Side-chain swaps in a nanobody against a RusA family endonuclease

Target, a RusA family crossover junction endodeoxyribonuclease from Peptostreptococcaceae: MRKVKFKIATPVVAKQRPRLGKNGHIYTPTETKVFEQICKLSYKDYYFDKEYIAVKIKFLFEVPKSYSNKKREEALKGNIRPTKADIDNYIKSVLDGLNGVAWSDDRYITAIMAEKVFAEKSEVIVEIENIA

Starting nanobody: QVQLQESGGGLVQAGGSLRLSCAASGNISSIHFWGWYRQAPGKERELVAGIFSDGETLYADSVKGRFTISRDNAKNTVYLQMNSLKPEDTAVYYCAVLGDPDDDPYGPKVYWGQGTQVTVSS

Structure prediction before any mutation:
């Protein structure tokens, strides 16, 4: 059994739909492409080639500076959670960035767990484990 | 808003060196990542080097050992030292930063420089 853990020391960028530009052109927002490339280069470990894998992702969001000290403590304890965007868009962003980089094809991901929580610093923590 | 000014591109012979600079101005208190991206004709824009706010660096395999990213926090500037240049390094090089997420449900905005041409002749 092989288990890999690594982090990306940035706030996550959610996967976004193609948008209609002011000139009538269809485009994909560049923020998503930038983040996917960061994911790609952050991965420096074992390549899971056609292996059944489980992926665990923790999305860490820095506690807003506008929070009171009491609210900050509750956020760090996990009693207040980030709610700005749907977690599936965060998951998709990370999976797209790692597809063909950490694993051969995301069809081999047979289990996924993800959470979004407040923390001291924004980052994304990823764990990959083969199922055998 | 963050504004980026790039410099240092040009024409150089294979085996030569160039140093790119990217100076940031404006609201720069929360830059999470500085990156150098490049785009060759007919290719997608790709990340070649980056540096996180904690000082950790990233490099594409194609440039590892030849390119070095560094940051001068006092000047809010990042540099890309490009050594042992090859014709394959010919591209427009863009500086990019990931800013603060603010209230954007999709995460931080990306700010781009104007691009600077690097041409490596054989």
């Amino acid at each position: 059994m092989r288990k890999v853990k690594f982090k990306i020391a940035t706030p996550v960028v959610a996967k976004q739909r193609p948008r209609l530009g002011k000139n009538g052109h269809i485009y994909t927002p560049t923020e998503t492409k930038v983040f996917e490339q960061i994911c790609k280069l952050s991965y420096k470990d074992y390549y899971f080639d056609k292996e059944y894998i489980a992926v665990k992702i923790k999305f860490l969001f820095e506690v807003p500076k506008s929070y009171s000290n009491k609210k900050r403590e509750e956020a760090l304890k996990g009693n207040i959670r980030p709610t700005k965007a749907d977690i599936d868009n965060y998951i998709k962003s990370v999976l797209d960035g790692l597809n063909g980089v950490a694993w051969s094809d995301d069809r081999y991901i047979t289990a996924i767990m993800a959470e979004k929580v407040f923390a001291e610093k924004s980052e994304v923590i990823v764990e990959i484990e083969n199922i055998a | 808003q963050v504004q980026l000014q790039e410099s240092g591109g040009g024409l150089v012979q294979a085996g030569g060196s160039l140093r790119l600079s990217c100076a940031a101005s404006g609201n720069i208190s929360s830059i999470h990542f500085w990156g150098w991206y490049r785009q060759a004709p007919g290719k997608e824009r790709e990340l070649v080097a980056g540096i996180f706010s904690d000082g950790e660096t990233l490099y594409a395999d194609s440039v590892k050992g030849r390119f070095t990213i560094s940051r001068d926090n006092a000047k809010n500037t990042v540099y890309l030292q490009m050594n042992s240049l090859k014709p394959e390094d010919t591209a427009v090089y863009y500086c990019a930063v990931l800013g603060d997420p603010d209230d954007d449900p999709y995460g931080p905005k990306v700010y781009w420089g104007q691009g600077t041409q690097v041409t490596v002749s054989s």

The site combined a target helix bearing V34, Q37, I38, L41 and S42 with a loop around T10 and P11. The nanobody met both with its three binding loops, CDR1 to CDR3, and laid framework residues against the helix. Numbering is sequential along each chain and follows no antibody scheme. All structures were computer models, and all effects on binding were predicted from them rather than measured.

1. The first variant swapped Y to W at position 106 and V to R at position 110, both in CDR3. Y106 had touched target Q16 and shared a backbone hydrogen bond with A14, while V110 had rested on target E31 and V34. It was a much poorer predicted binder than the starting design. The pose shifted, placing W106 against target P82, T83, K84 and F118 and breaking the salt bridge from binder D103 to target K84. Either larger side chain could have forced the move.

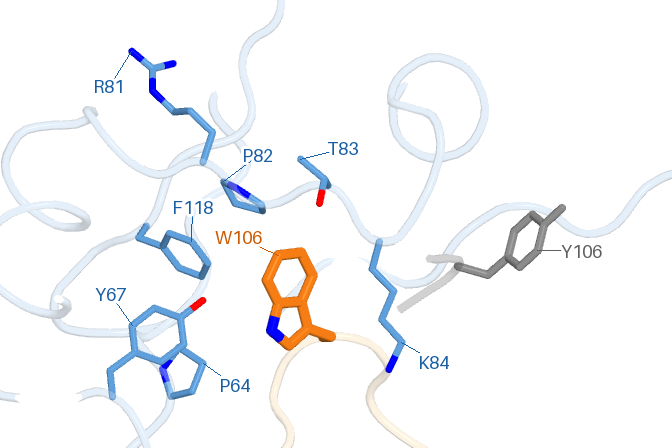
Y to W at position 106 near target P82, K84 and F118, with the old binder laid onto the new pose (old side chain gray, new one orange, target residues blue). Dashes in these pictures mark polar contacts in a single prediction; a bond that most other predictions lack is treated as absent in the text.

2. Next came H to W at position 32 in CDR1 and L to Y at position 58 in CDR2. H32 had lain against target P11, and L58 against target L41 and S42. The result was a far poorer predicted binder, with no reliable pose. Crowding by either larger side chain was plausible but could not be checked.

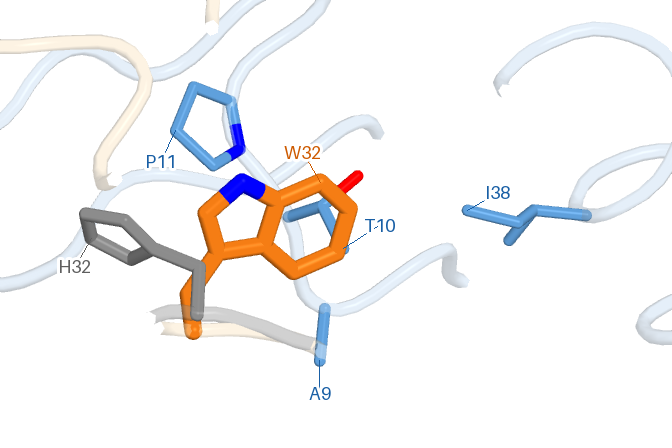
H to W at position 32, laid onto the earlier design's pose near target T10 and P11.

3. Swapping Y to G at position 59 removed a CDR2 ring that had only grazed target L41. Predicted binding was about unchanged, and the starting design remained the running best. Glycine also stayed at the fringe, suggesting that the ring had contributed little.

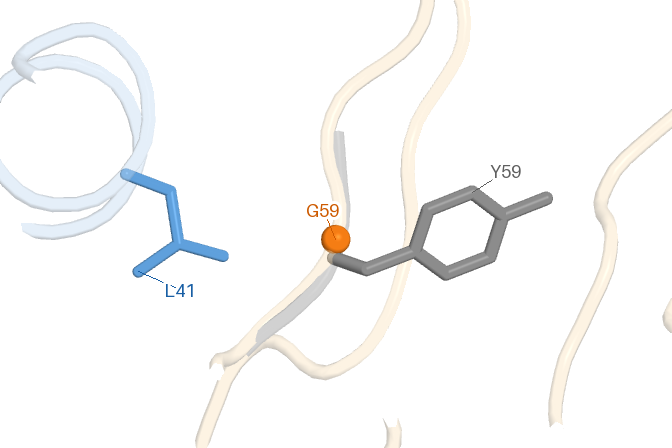
Y to G at position 59 beside target L41.

4. This variant paired H to G at position 32 with Y to P at position 59, whose old side chains had touched target P11 and brushed L41, respectively. It was a poorer predicted binder. G32 hardly reached target A9 and P11, so lost packing was a likely cost, although proline may also have strained the CDR2 backbone.

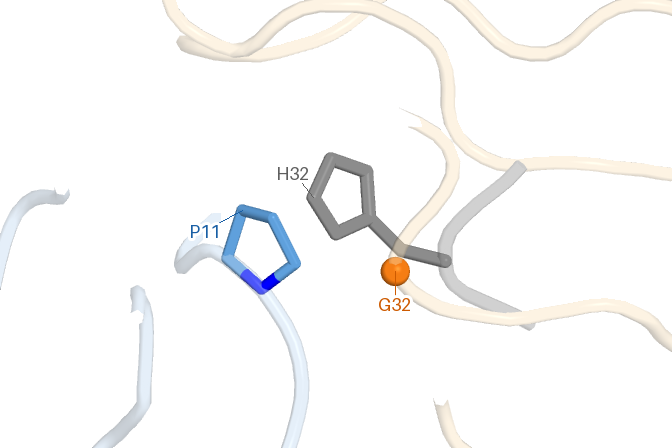
H to G at position 32 beside target P11.

5. A lone swap of L to M at position 58 altered the side chain resting on target L41 and S42. It gave a poorer predicted binder. Methionine touched the same residues, so the contacts did not explain the drop. Branched leucine may simply have fitted better than a flexible chain.

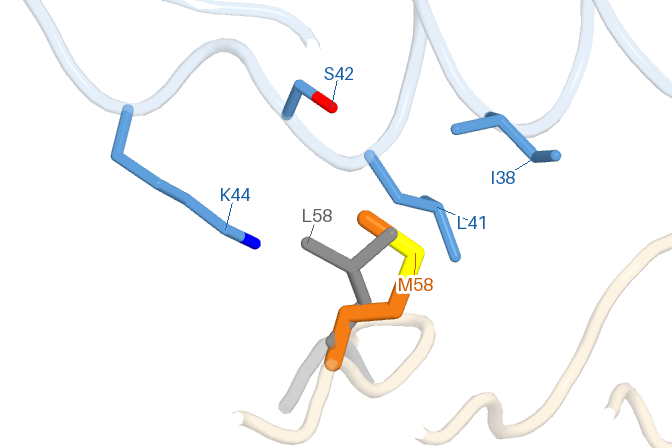
L to M at position 58 near target L41 and S42.

6. Two CDR3 swaps followed, L to D at position 98 and Y to D at position 106. L98 had contacted target T10 and V34, and Y106 target A14 and Q16. This was a much poorer predicted binder and could not be placed with confidence. Burying a carboxylate is costly, which may have mattered at either position in this already acidic loop.

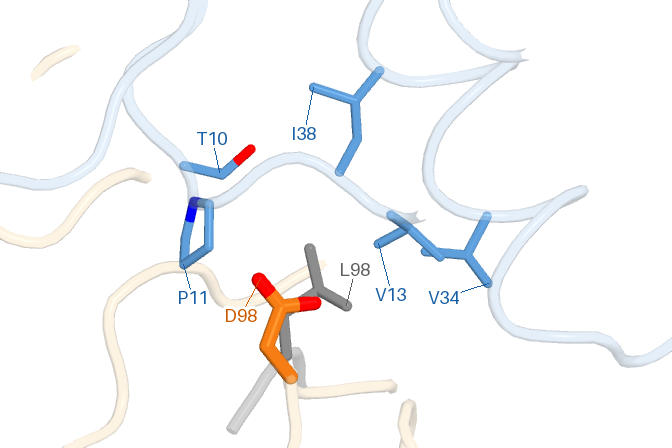
L to D at position 98, laid onto the earlier design's pose near target T10, V13 and V34.

7. The swap of H to Y at position 32 replaced the ring lying on target P11. The variant was a better predicted binder and became the running best. Y32 kept that contact, added target T10 and S122, and hydrogen-bonded to target E62 and the S122 backbone. Tyrosine probably suited this spot because its ring could cover the proline while its hydroxyl reached polar partners farther out.

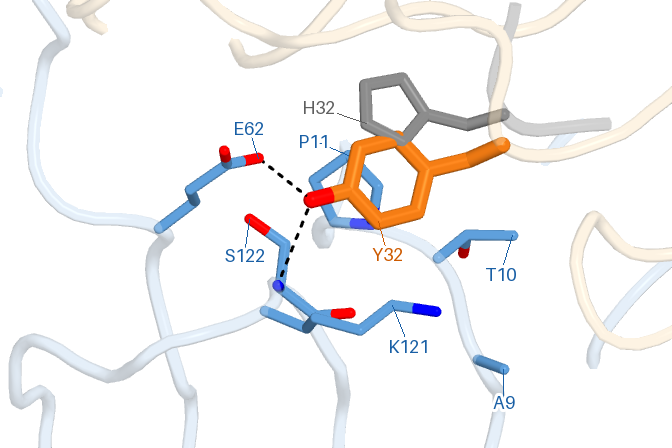
H to Y at position 32 among target T10, P11, E62 and S122.

8. With Y32 carried forward, Y to W at position 106 was tried alone, where tyrosine had touched target A14 and Q16. It was a comparable predicted binder and was not kept. Tryptophan preserved those contacts, including the backbone hydrogen bond, and added target N89. This tolerance suggested that the first variant had suffered from R110 or from the pairing.

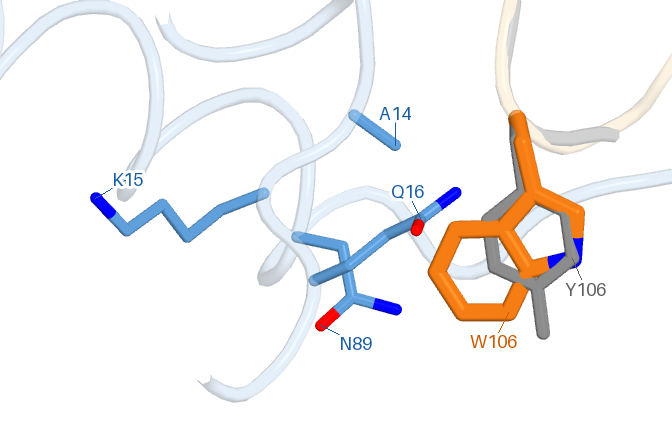
Y to W at position 106 near target A14, Q16 and N89.

9. This variant combined F to Y at position 33 in CDR1 with L to F at position 98. F33 had touched target T10 and I38, and L98 target T10. Predicted binding stayed about level, and neither swap was retained. Y33 held the same contacts, and F98 additionally reached target V34 and I38. Binder Y37 lost its hydrogen bond to the target V34 backbone, so gains and losses may have cancelled.

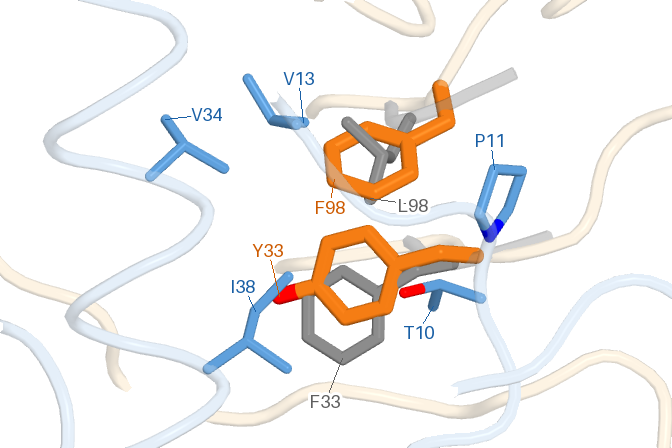
L to F at position 98 and F to Y at position 33 near target T10, V34 and I38.

10. Here F to Y at position 33 accompanied Y to N at position 106. The old rings had met target T10 and I38, and target A14 and Q16, respectively. The pair made a far poorer predicted binder. Y33 kept only target I38, while N106 retained the backbone hydrogen bond but none of the packing. Since Y33 had been tolerated in the previous variant, the missing ring at 106 was the likelier cause.

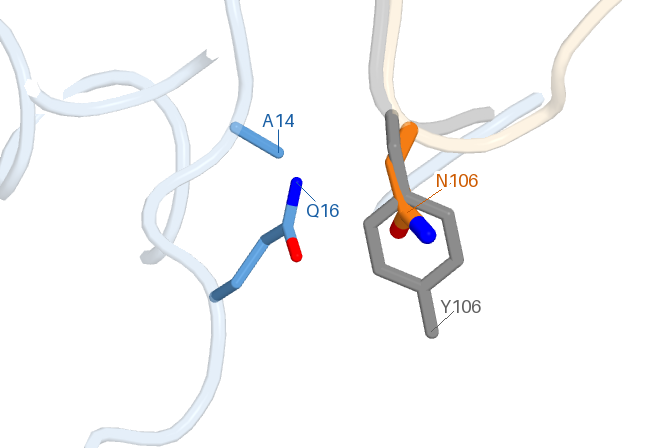
Y to N at position 106 beside target A14 and Q16.

11. The swap of L to Y at position 58 was made alone, where leucine now touched target I38, L41 and S42. A much poorer predicted binder resulted. Y58 kept only target L41, the pose moved, and binder Y32 lost its hydrogen bonds. The ring was probably too bulky for this part of the helix, which could also account for the second variant.

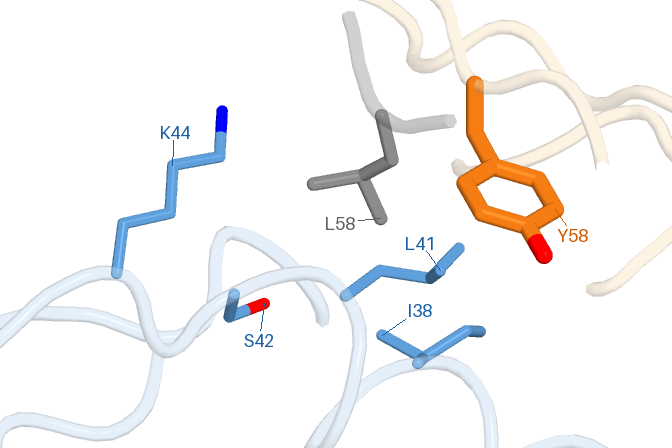
L to Y at position 58 near target I38, L41 and S42.

12. Next were Y to D at position 32 and D to N at position 103 in CDR3. Y32 had engaged target T10, P11, E62 and S122, and D103 had leaned on target K84. This was a far poorer predicted binder. In the shifted pose neither new residue held a stable contact. Aspartate likely lacked the surface and reach of tyrosine, though the two effects could not be separated.

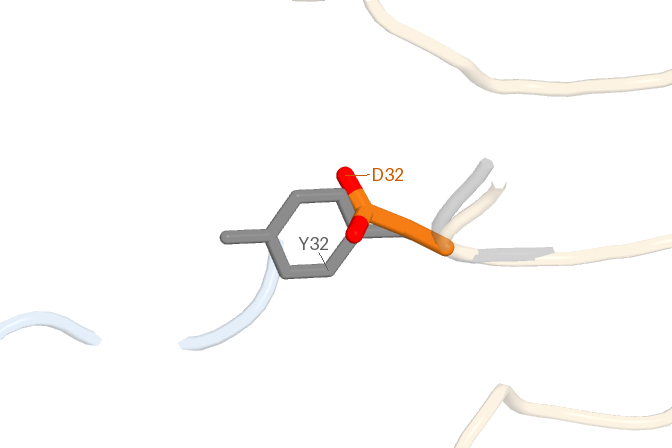
Y to D at position 32, with the old binder laid onto the new pose and no target residue near enough to draw.

13. This variant swapped F to I at position 33 and L to R at position 58. F33 had covered target T10 and I38, and L58 target I38, L41 and S42. It proved a much poorer predicted binder. I33 touched only target I38, and R58 only target L41, hydrogen-bonding to its backbone. The pose shifted and binder Y32 again lost its hydrogen bonds, suggesting that they depended on the fit along the helix.

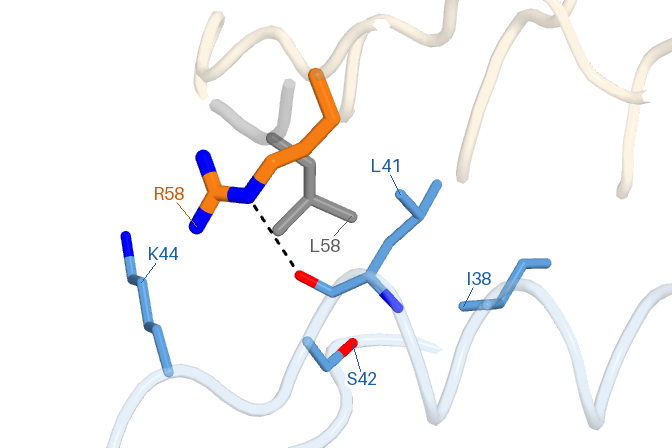
L to R at position 58 near target I38, L41, S42 and K44.

14. Two CDR2 swaps came together, F to L at position 52 and T to A at position 57. F52 had rested on target A9, T10 and I38, whereas T57 had no consistent partner. The variant was a better predicted binder and became the running best. The nanobody settled differently, with L52 on target I8 and A9, and A57 just brushing target K44. Binder S53 gained a hydrogen bond to the target A9 backbone, and binder Y37 one to target Q37, while binder Y32 lost its bonds to target E62 and S122. The smaller leucine may have let CDR2 approach the target backbone, but neither swap was tested alone.

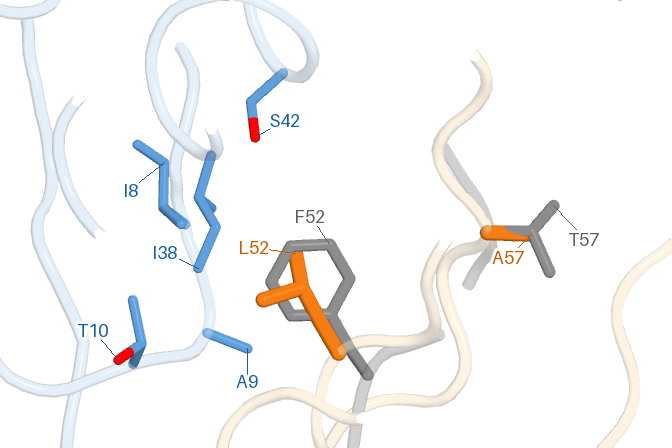
F to L at position 52 and T to A at position 57, with target I8, A9, T10 and I38.

15. On the design carrying Y32, L52 and A57 came F to L at position 33 and L to V at position 52. F33 had touched target I38, and L52 target I8 and A9. This was a far poorer predicted binder. L33 still met target I38, but V52 lost target I8, and CDR3 lost its hold on target K65 and its salt bridge to K84. The two smaller side chains may have left the interface underfilled.

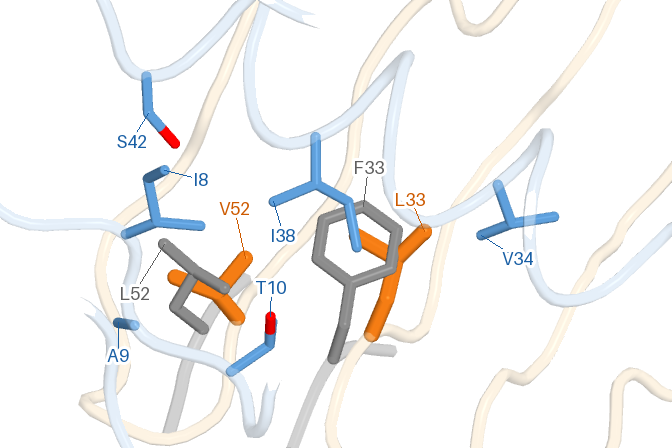
L to V at position 52 and F to L at position 33 near target I8, A9 and I38.

16. The swaps here were Y to F at position 32 and L to I at position 98. Y32 had lain on target T10 and P11, and L98 on target V13. They produced a poorer predicted binder. F32 touched target P11 and S122, and I98 added target V34, but binder E56 lost its salt bridge to target K44. Either the missing hydroxyl or the altered branching could have disturbed the fit.

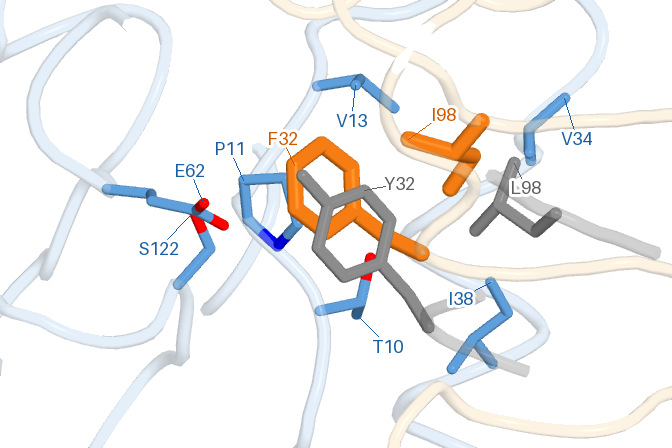
Y to F at position 32 and L to I at position 98 near target P11, V13, V34 and S122.

17. This variant joined D to E at position 54 in CDR2 with D to N at position 104 in CDR3. D54 had touched target A9, and D104 had formed a salt bridge with target K84. It was a poorer predicted binder. E54 gained salt bridges to target K7 and K121 but approached the negative target E123, and N104 had no lasting contact. Binder L52 also left target I8, and binder S53 lost its hydrogen bond. Together these costs apparently outweighed the new bridges.

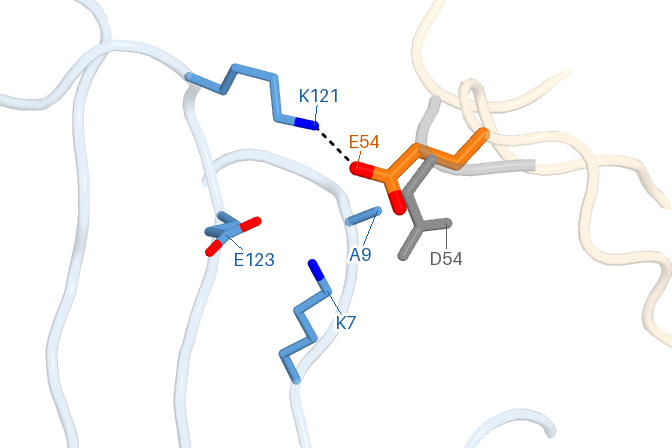
D to E at position 54 among target K7, A9, K121 and E123.

18. The swap of S to N at position 30 in CDR1 came with L to S at position 52. S30 had grazed target K65, and L52 had covered target I8 and A9. The outcome was a poorer predicted binder. The pose shifted, N30 found no steady partner, S52 kept only target A9, and binder S53 and Y37 lost their hydrogen bonds. Serine was probably too small and polar to replace leucine, although N30 may have contributed.

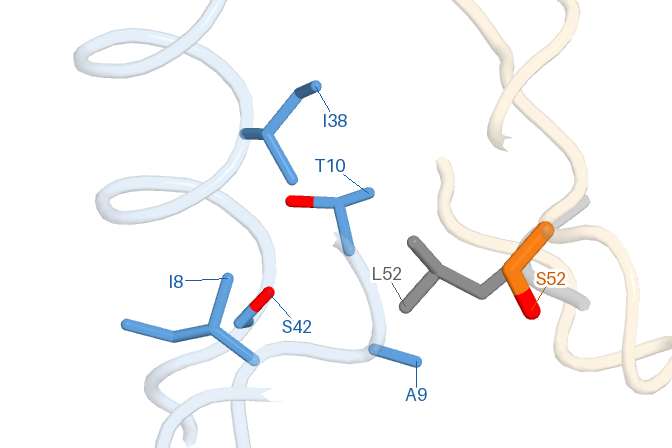
L to S at position 52 near target I8, A9 and T10.

The best design overall was variant 14, a better predicted binder than the start, with a confidently modelled interface. It carried H to Y at position 32, F to L at position 52 and T to A at position 57.

Final sequence: QVQLQESGGGLVQAGGSLRLSCAASGNISSIYFWGWYRQAPGKERELVAGILSDGEALYADSVKGRFTISRDNAKNTVYLQMNSLKPEDTAVYYCAVLGDPDDDPYGPKVYWGQGTQVTVSS

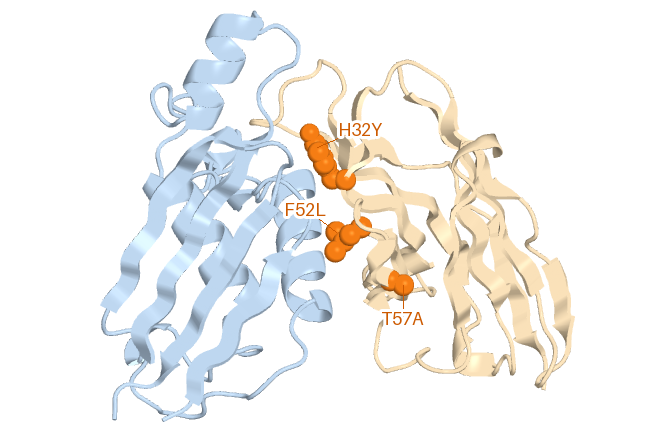
The final complex, with the target pale blue, the binder pale orange and the side chains that differ from the start as orange spheres.

The predictions favored a closely fitted nonpolar surface across the target's loop and helix. Binder position 32 did best with tyrosine over target T10 and P11, the only swap that helped on its own. Position 58 preferred leucine against target L41. Leucine at 52, alongside A57, reached target I8 and A9. The better designs also kept aromatic rings at 33, on target I38, and at 106, finally on target F61, P82, K84 and F118, with a nonpolar residue at 98.

Around that surface, the favored model had hydrogen bonds from binder Y37, S53 and D103 to target Q37, A9 and K65, respectively, and salt bridges from binder E56 and D104 to target K44 and K84. The predictions argued against longer or bulkier residues at 58. Less directly, since the evidence came from paired swaps, they also disfavored removing the rings at 32, 33 or 106, going smaller than leucine at 52, placing charges at 98 or 110, and neutralizing D104.